Client: How does a binder grip a strand surface where greasy side chains lie among charged groups and exposed backbone? That is the problem on this bacterial DUF3224 domain-containing protein.

The target is: MQKLLIVLSTLLFLSSTHTLADHHSASFEARQDRSEMNVTSVEFRDGSTVITAEGQMGEYGKVYVTYELHIDASGTSGLVTGQGRGFIDEETVLSGVFSGIWSREGSIVKMRNFVNISDGSKNLDLISFDGRENTITVDAYIVE

The starting minibinder, 75 residues long, is: MEDIKVDKSKLTPEERIYLETLEMVVDAAEKLGIKEKEFLNSGYEVFAKLLKKASDSDPEFKARIEQLREKIKNI

The two are predicted to dock like this:
């Protein structure tokens, strides 16, 4: 009983805090529903970590993406650079170029990336990756 | 070059997040010596678009946003 109440209170508090903060601090218009990609590699380099992923990303079709996470002096944050391709159909391939910021708390890496896409659209991508899983989640928000 | 100070309380919550994220990107790129200008300039173009209304209406924001562009050029 006591353990269940403590766990429920903790989960509710954490969920409420994240949800309320995101809702009250900013209201972004989503370009599409949350997407999931599969991590295809994680490469540890001197001064950076390179993550590659692939998956279906709604309007962008089958996406392949490379994230390079440049590591600052803290060891748990820094700059993101990278690019991707969206294969929509036999005739249409979009490219994206981005930069942003990453941080890690425990096993969870989060990114905020500004994406410039070859069709002229522009997104803010909010990304979550749990290092214990093989899935990246992407919330793409409309900039243009 | 000293950072131009701006009153971020004049920004919407979204505009504030965009400006702060651009500042963090530029600061990280400078501190790390990252010269991948194509990626940084692409990100700047996204931010500049988002902040255009603020920069058009307030010369302090315009000056700050232009300063961040100049910082990218000089990495």
């Amino acid at each position: 009983m006591q353990k269940l109440l403590i766990v429920l209170s903790t989960l509710l508090f954490l969920s409420s805090t994240h949800t309320l903060a995101d809702h009250h601090s900013a209201s972004f218009e989503a370009r599409q529903d949350r997407s999931e990609m599969n991590v295809t590699s994680v490469e540890f380099r001197d001064g950076s970590t390179v993550i590659t992923a692939e998956g279906q990303m709604g309007e962008y079709g089958k996406v392949y993406v490379t994230y390079e996470l440049h590591i600052d002096a803290s060891g748990t944050s820094g700059l993101v650079t990278g690019q991707g391709r969206g294969f929509i159909d036999e005739e249409t391939v979009l490219s994206g170029v981005f930069s942003g910021i990453w941080s890690r708390e425990g096993s969870i890496v989060k990114m905020r990336n500004f994406v410039n896409i070859s069709d002229g659209s522009k997104n803010l991508d909010l990304i979550s990756f749990d290092g214990r899983e093989n899935t990246i989640t992407v919330d793409a928000y409309i900039v243009e | 070059m000293e950072d131009i100070k701006v009153d971020k309380s004049k920004l919407t919550p979204e505009e504030r997040i965009y400006l702060e994220t651009l500042e963090m990107v530029v600061d990280a790129a400078e501190k790390l010596g990252i010269k991948e200008k194509e990626f940084l300039n692409s990100g700047y173009e996204v931010f500049a678009k988002l902040l255009k209304k603020a920069s058009d209406s307030d010369p302090e924001f315009k000056a700050r946003i232009e300063q961040l562009r100049e910082k990218i050029k000089n990495i």

Consultant: It has to cover the nonpolar patches while giving any polar group it buries a partner. Here the binder uses its first two helices and the loop between them. Nothing is measured in a lab: the structures are computed, and each effect is called from a model's assessment of the interface.

Client: Relative to the starting design, would I34F be expected to raise or lower binding?

Consultant: Lower it, most likely. Ile34, in the binder's loop, rests against the target's His70 and Leu79. The mutant has no reliable bound arrangement, so a poor fit of the larger ring is only an inference.

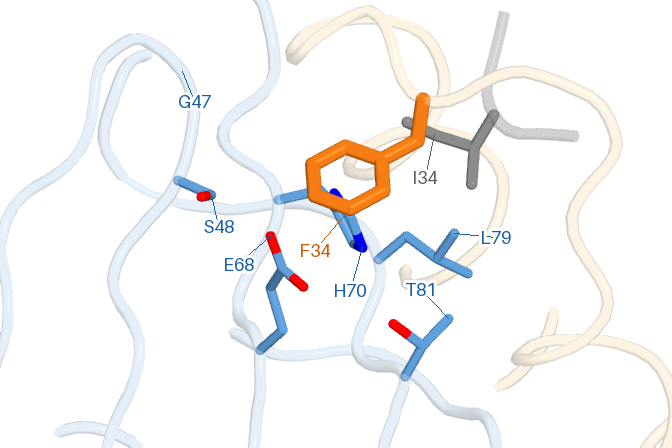
I34F laid onto the earlier pose near target His70 and Leu79, with the old side chain gray, the new one orange and target residues blue. Dashes in these pictures mark polar contacts in a single prediction; only those that persist from model to model count as bonds in the text.

Client: Suppose V25F and G43V are introduced together. What happens to predicted binding?

Consultant: It probably weakens greatly. Binder Val25, in helix 1, meets target Leu79, Gly100 and Ile101, while Gly43, in helix 2, grazes target Ser99 and Phe114. The mutant cannot be placed with confidence. Added bulk may hold the helices off the strands, but either replacement could be responsible.

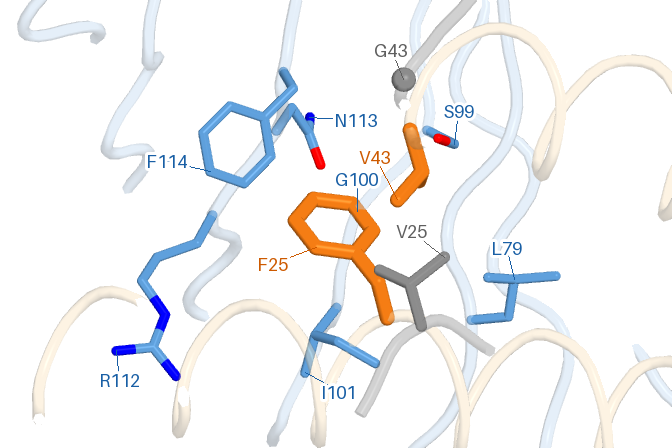
V25F and G43V laid onto the earlier pose near target Leu79, Ser99, Gly100, Ile101 and Phe114.

Client: Is the mutant with L40H and L50I an upgrade or a downgrade?

Consultant: A large predicted downgrade. These helix 2 leucines touch target Leu79 and Val143, respectively. One replacement adds polarity and the other a branch near the backbone, which helices tolerate less well. With no dependable complex, the cause stays open.

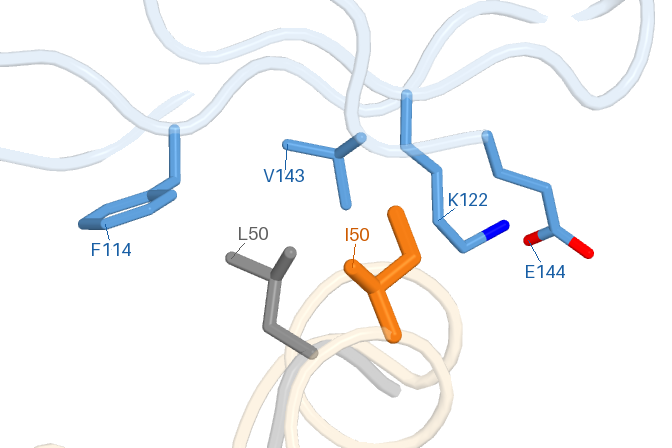
L50I laid onto the earlier pose near target Phe114, Lys122, Val143 and Glu144.

Client: What's the verdict on G43N with V46E?

Consultant: Unfavourable, with much weaker predicted binding. Binder Val46, in helix 2, nestles against target Phe114, Lys122 and Val143. Burying a charge there could be costly, as could enlarging binder Gly43, though no convincing pose emerges to check either idea.

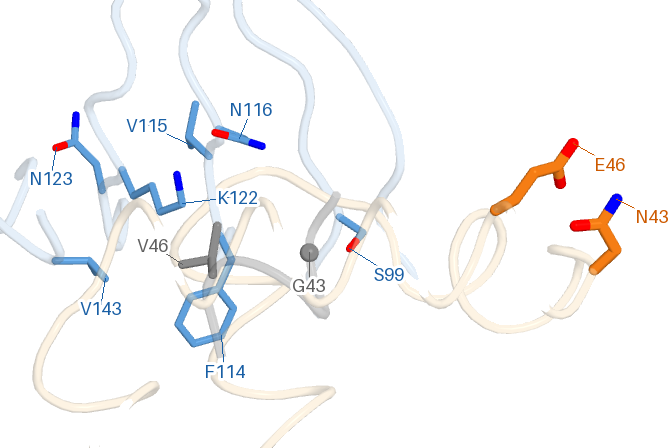
G43N and V46E laid onto the earlier pose near target Ser99, Phe114, Lys122 and Val143.

Client: Is complex formation favoured or disfavoured by E36D?

Consultant: Strongly disfavoured, in the prediction. The binder's loop residue Glu36 hydrogen-bonds to target Thr81, despite lying near the like charge of target Glu68. The mutant's placement is uncertain. Aspartate plausibly keeps the repulsion while being too short for the hydrogen bond.

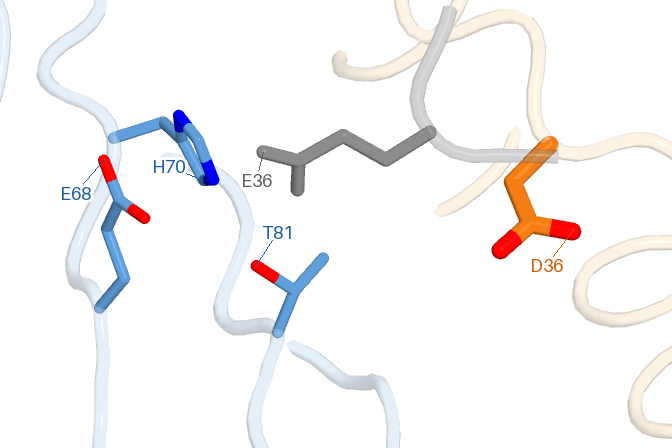
E36D beside target Glu68, His70 and Thr81.

Client: Would E36K with F39N be expected to raise or lower binding?

Consultant: Raise it, most likely, and by a lot. Binder Lys36 forms a salt bridge with target Glu68, turning repulsion into attraction, and lies against target Thr81. In helix 2, Phe39 covers target Thr81, Gly82 and Val97; Asn39 keeps the Thr81 contact and hydrogen-bonds to the backbone of target Gly82 and Phe98. Its own backbone bond to target Ser99 persists. An amide suits exposed backbone because it both donates and accepts hydrogen bonds. The credit cannot be divided, and both replacements go into the current lead.

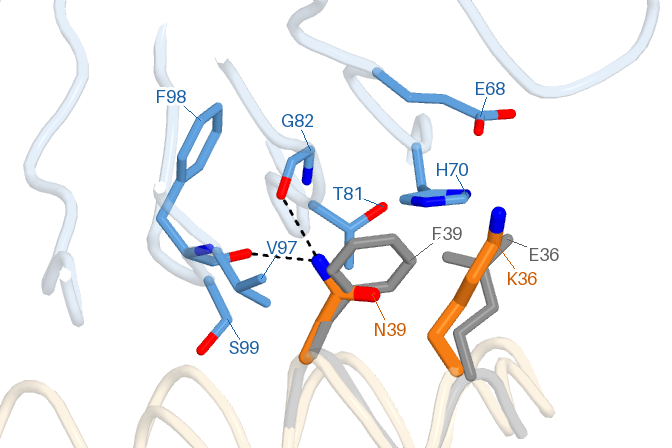
E36K and F39N beside target Glu68, Thr81, Gly82, Phe98 and Ser99.

Client: Suppose F47A is introduced into that lead. What happens?

Consultant: Binding is predicted to improve. Both the phenylalanine and the alanine at this helix 2 position touch target Phe114, so the contacts don't explain the gain. Perhaps the smaller side chain lets the helix settle more comfortably. Ala47 is carried forward.

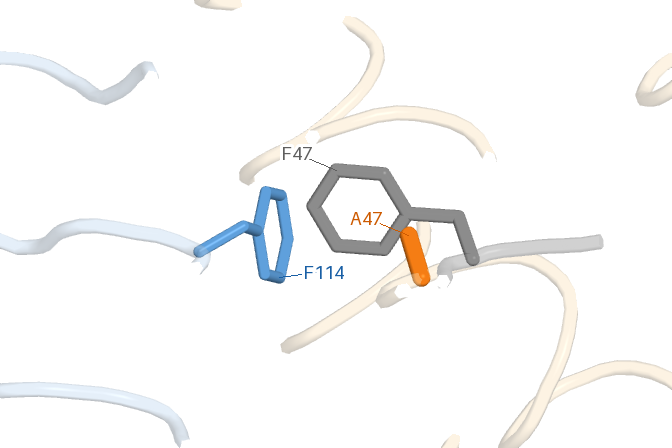
F47A beside target Phe114.

Client: Is L40V with V46F an upgrade or a downgrade?

Consultant: A steep downgrade, as modelled. In the current lead, Leu40 only brushes target Leu79 and Ser99, but Val46 is surrounded by target Phe114, Val115, Asn116, Lys122 and Val143. A ring may not fit there, although the mutant gives no trustworthy pose and L40V could contribute.

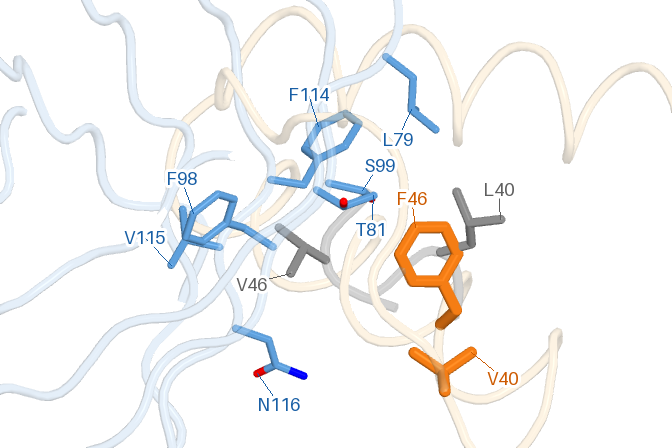
L40V and V46F laid onto the earlier pose near target Leu79, Ser99, Phe114, Val115 and Asn116.

Client: What's the verdict on L22H with V25K?

Consultant: Unfavourable, with far weaker binding expected. In the current lead's helix 1, Leu22 skims target Phe114 and Val25 sits on target Gly100. His22 makes fuller contact, while Lys25 spreads over target Leu79 and Ser99 through Ile101, hydrogen-bonding to Ser99. But the binder shifts: although its Ser42 also gains bonds to Ser99, its Lys36 loses target Glu68 and Thr81, and its Leu32 loses target Ile71. The local gains seem to cost the overall fit.

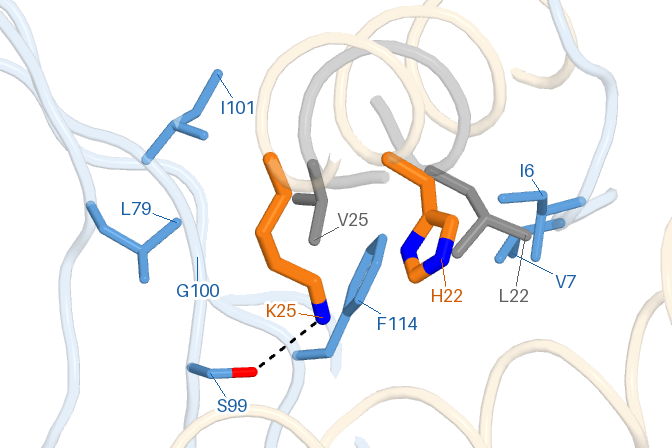
L22H and V25K, with the old binder laid onto the new pose, near target Leu79, Ser99, Gly100, Ile101 and Phe114.

Client: Is complex formation favoured or disfavoured by L22W with V25L?

Consultant: Heavily disfavoured, by prediction. Binder Trp22 still hardly reaches target Phe114, while Leu25 extends beyond target Gly100 to Ser99 and Phe114. Again the pose moves and binder Leu32 leaves target Ile71. Position 25 may have little room beyond valine, though none of these mutants enlarges it alone.

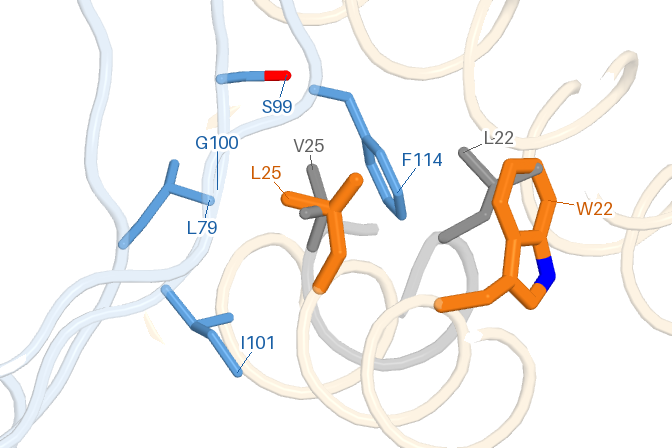
L22W and V25L beside target Ser99, Gly100 and Phe114.

Client: Relative to the current lead, would I34Y with A47V be expected to raise or lower binding?

Consultant: Lower it, most likely. Binder Tyr34 keeps target His70 and Leu79 and adds Thr81, while Val47 still meets target Phe114. Binder Leu32 trades target Ile71 for Leu79, and binder Lys36 loses both its salt bridge and its Thr81 contact. The ring may crowd the loop, which would fit I34F too, but A47V may share the blame.

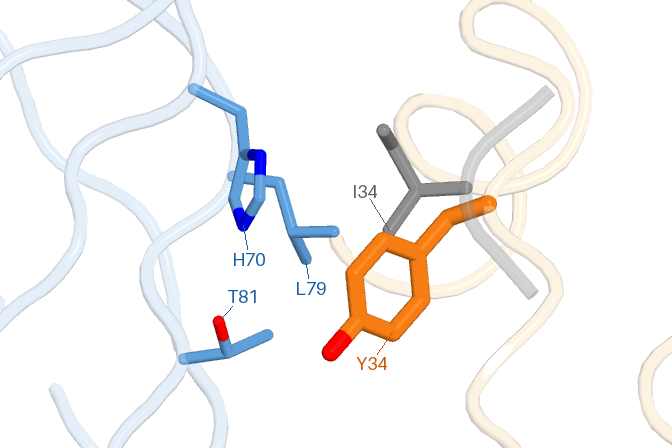
I34Y beside target His70, Leu79 and Thr81.

Client: Suppose M24E and L50A are introduced. What happens to binding?

Consultant: It is expected to improve. In helix 1, Glu24 keeps methionine's contact with target Ile101 and adds a salt bridge to target Arg112. Binder Ala50 sits against target Val143, which Leu50 only grazes in the preceding lead, and binder Val25 gains target Ser99. Charge pairing, closer seating or both could account for it. Both replacements join the current lead.

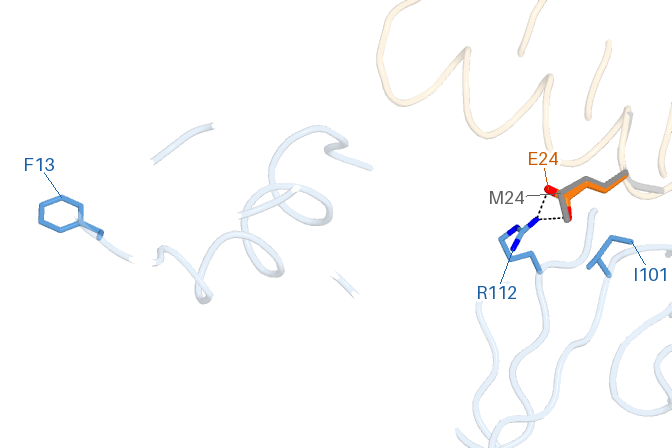
M24E beside target Ile101 and Arg112.

Client: Is E38S with K49H an upgrade or a downgrade?

Consultant: Neither; a predicted sideways move. In helix 2, Ser38 gives up most of glutamate's contact with target Val97. His49 stays against target Lys122, loses Val143 and swaps the salt bridge to Glu144 for a hydrogen bond, which may partly compensate. Binder Val46 also loses target Val115. Neither replacement is kept.

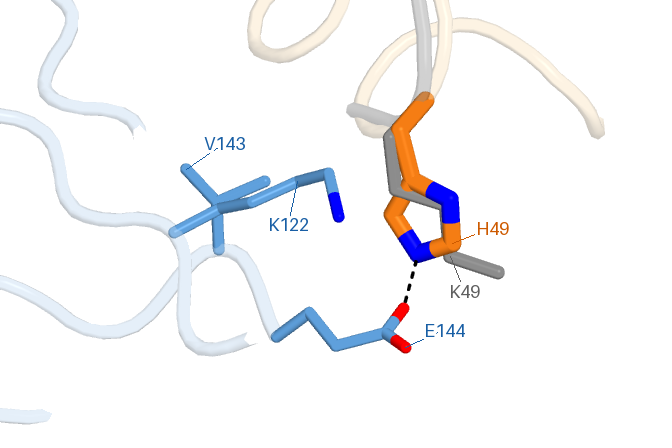
K49H beside target Lys122, Val143 and Glu144.

Client: What's the verdict on I17L with F61Y?

Consultant: Neutral, with computed binding about the same. In helix 1, Leu17 keeps target Phe28 and adds Arg112, but binder Pro13 leaves target Ser25 and Ala26. Position 61, in helix 3, has no lasting target contact with either side chain. The current lead stands.

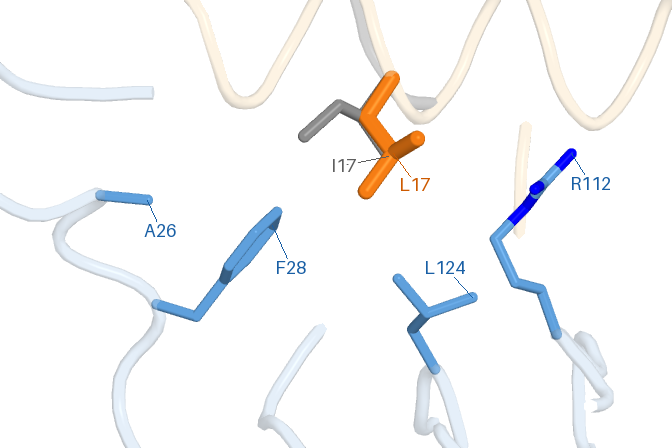
I17L beside target Ala26, Phe28, Arg112 and Leu124.

Client: Is complex formation favoured or disfavoured by A28S?

Consultant: Neither; it is expected to be largely unaffected. Like alanine, Ser28 in helix 1 touches target Leu79, and it adds a hydrogen bond to that residue's backbone. The bond may only repay the cost of taking the hydroxyl out of water. Ala28 stays.

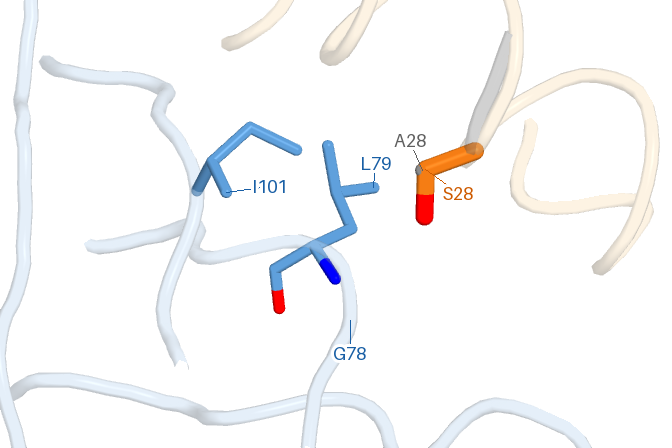
A28S beside target Gly78, Leu79 and Ile101.

Client: Would L22F be expected to raise or lower binding?

Consultant: Neither; it leaves predicted binding about where it is. Binder Phe22 engages target Phe114 more fully than leucine does, while binder Val25 loses target Ser99. The two effects may cancel, and the replacement is not kept.

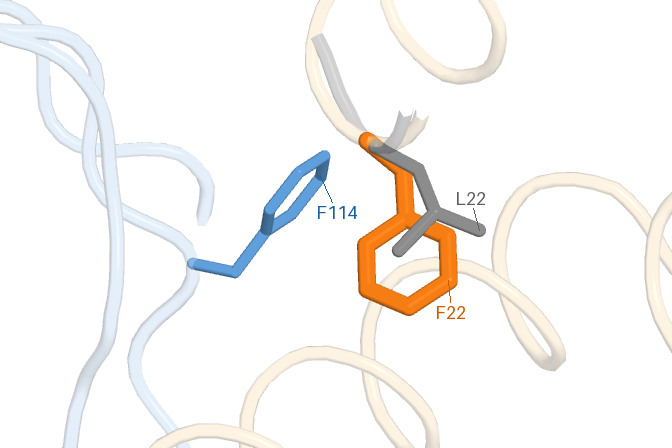
L22F beside target Phe114.

Client: Suppose L22A is introduced. What happens?

Consultant: Probably little change at all. Alanine, like leucine, makes only glancing contact with target Phe114, suggesting that binder position 22 contributes little. Leu22 stays.

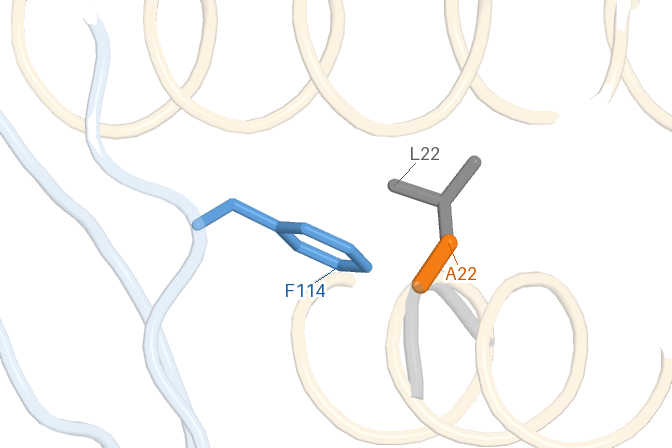
L22A beside target Phe114.

Client: Which design ranks highest overall?

Consultant: The one carrying M24E, E36K, F39N, F47A and L50A. It has a confidently modelled interface and far better predicted binding than the start.

Its sequence is: MEDIKVDKSKLTPEERIYLETLEEVVDAAEKLGIKKKENLNSGYEVAAKALKKASDSDPEFKARIEQLREKIKNI

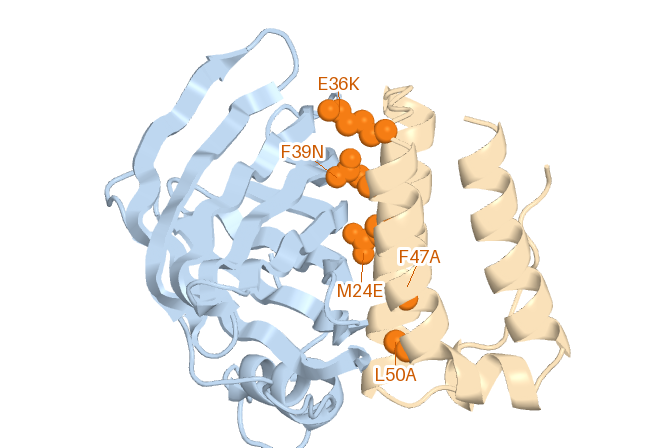
The whole final complex, with the target pale blue, the binder pale orange and side chains that differ from the start as orange spheres.

Client: So what does this target want from a binder?

Consultant: The predictions favour compact nonpolar side chains over the strands: binder Val25 and Ala28 on the target's Leu79 patch, and binder Val46, Ala47 and Ala50 across target Phe114 and Val143. Binder Leu32 and Ile34 cover target His70, while binder Glu14, Ile17 and Tyr18 gather around target Phe28.

Around that packing, they favour matched polar groups: Lys36 facing target Glu68, Glu24 facing target Arg112, and Asn39 bonding to target backbone, though each arrives paired with another replacement. Opposite target Glu144, lysine or histidine appears acceptable.

They argue against an acid at binder position 36 and an aromatic ring at 34 or 47. Paired replacements also caution against enlarging binder Val25, Gly43 or Val46. Extra contacts alone bring no assured gain in predicted binding, especially when they shift the binder or cost it the Lys36 salt bridge.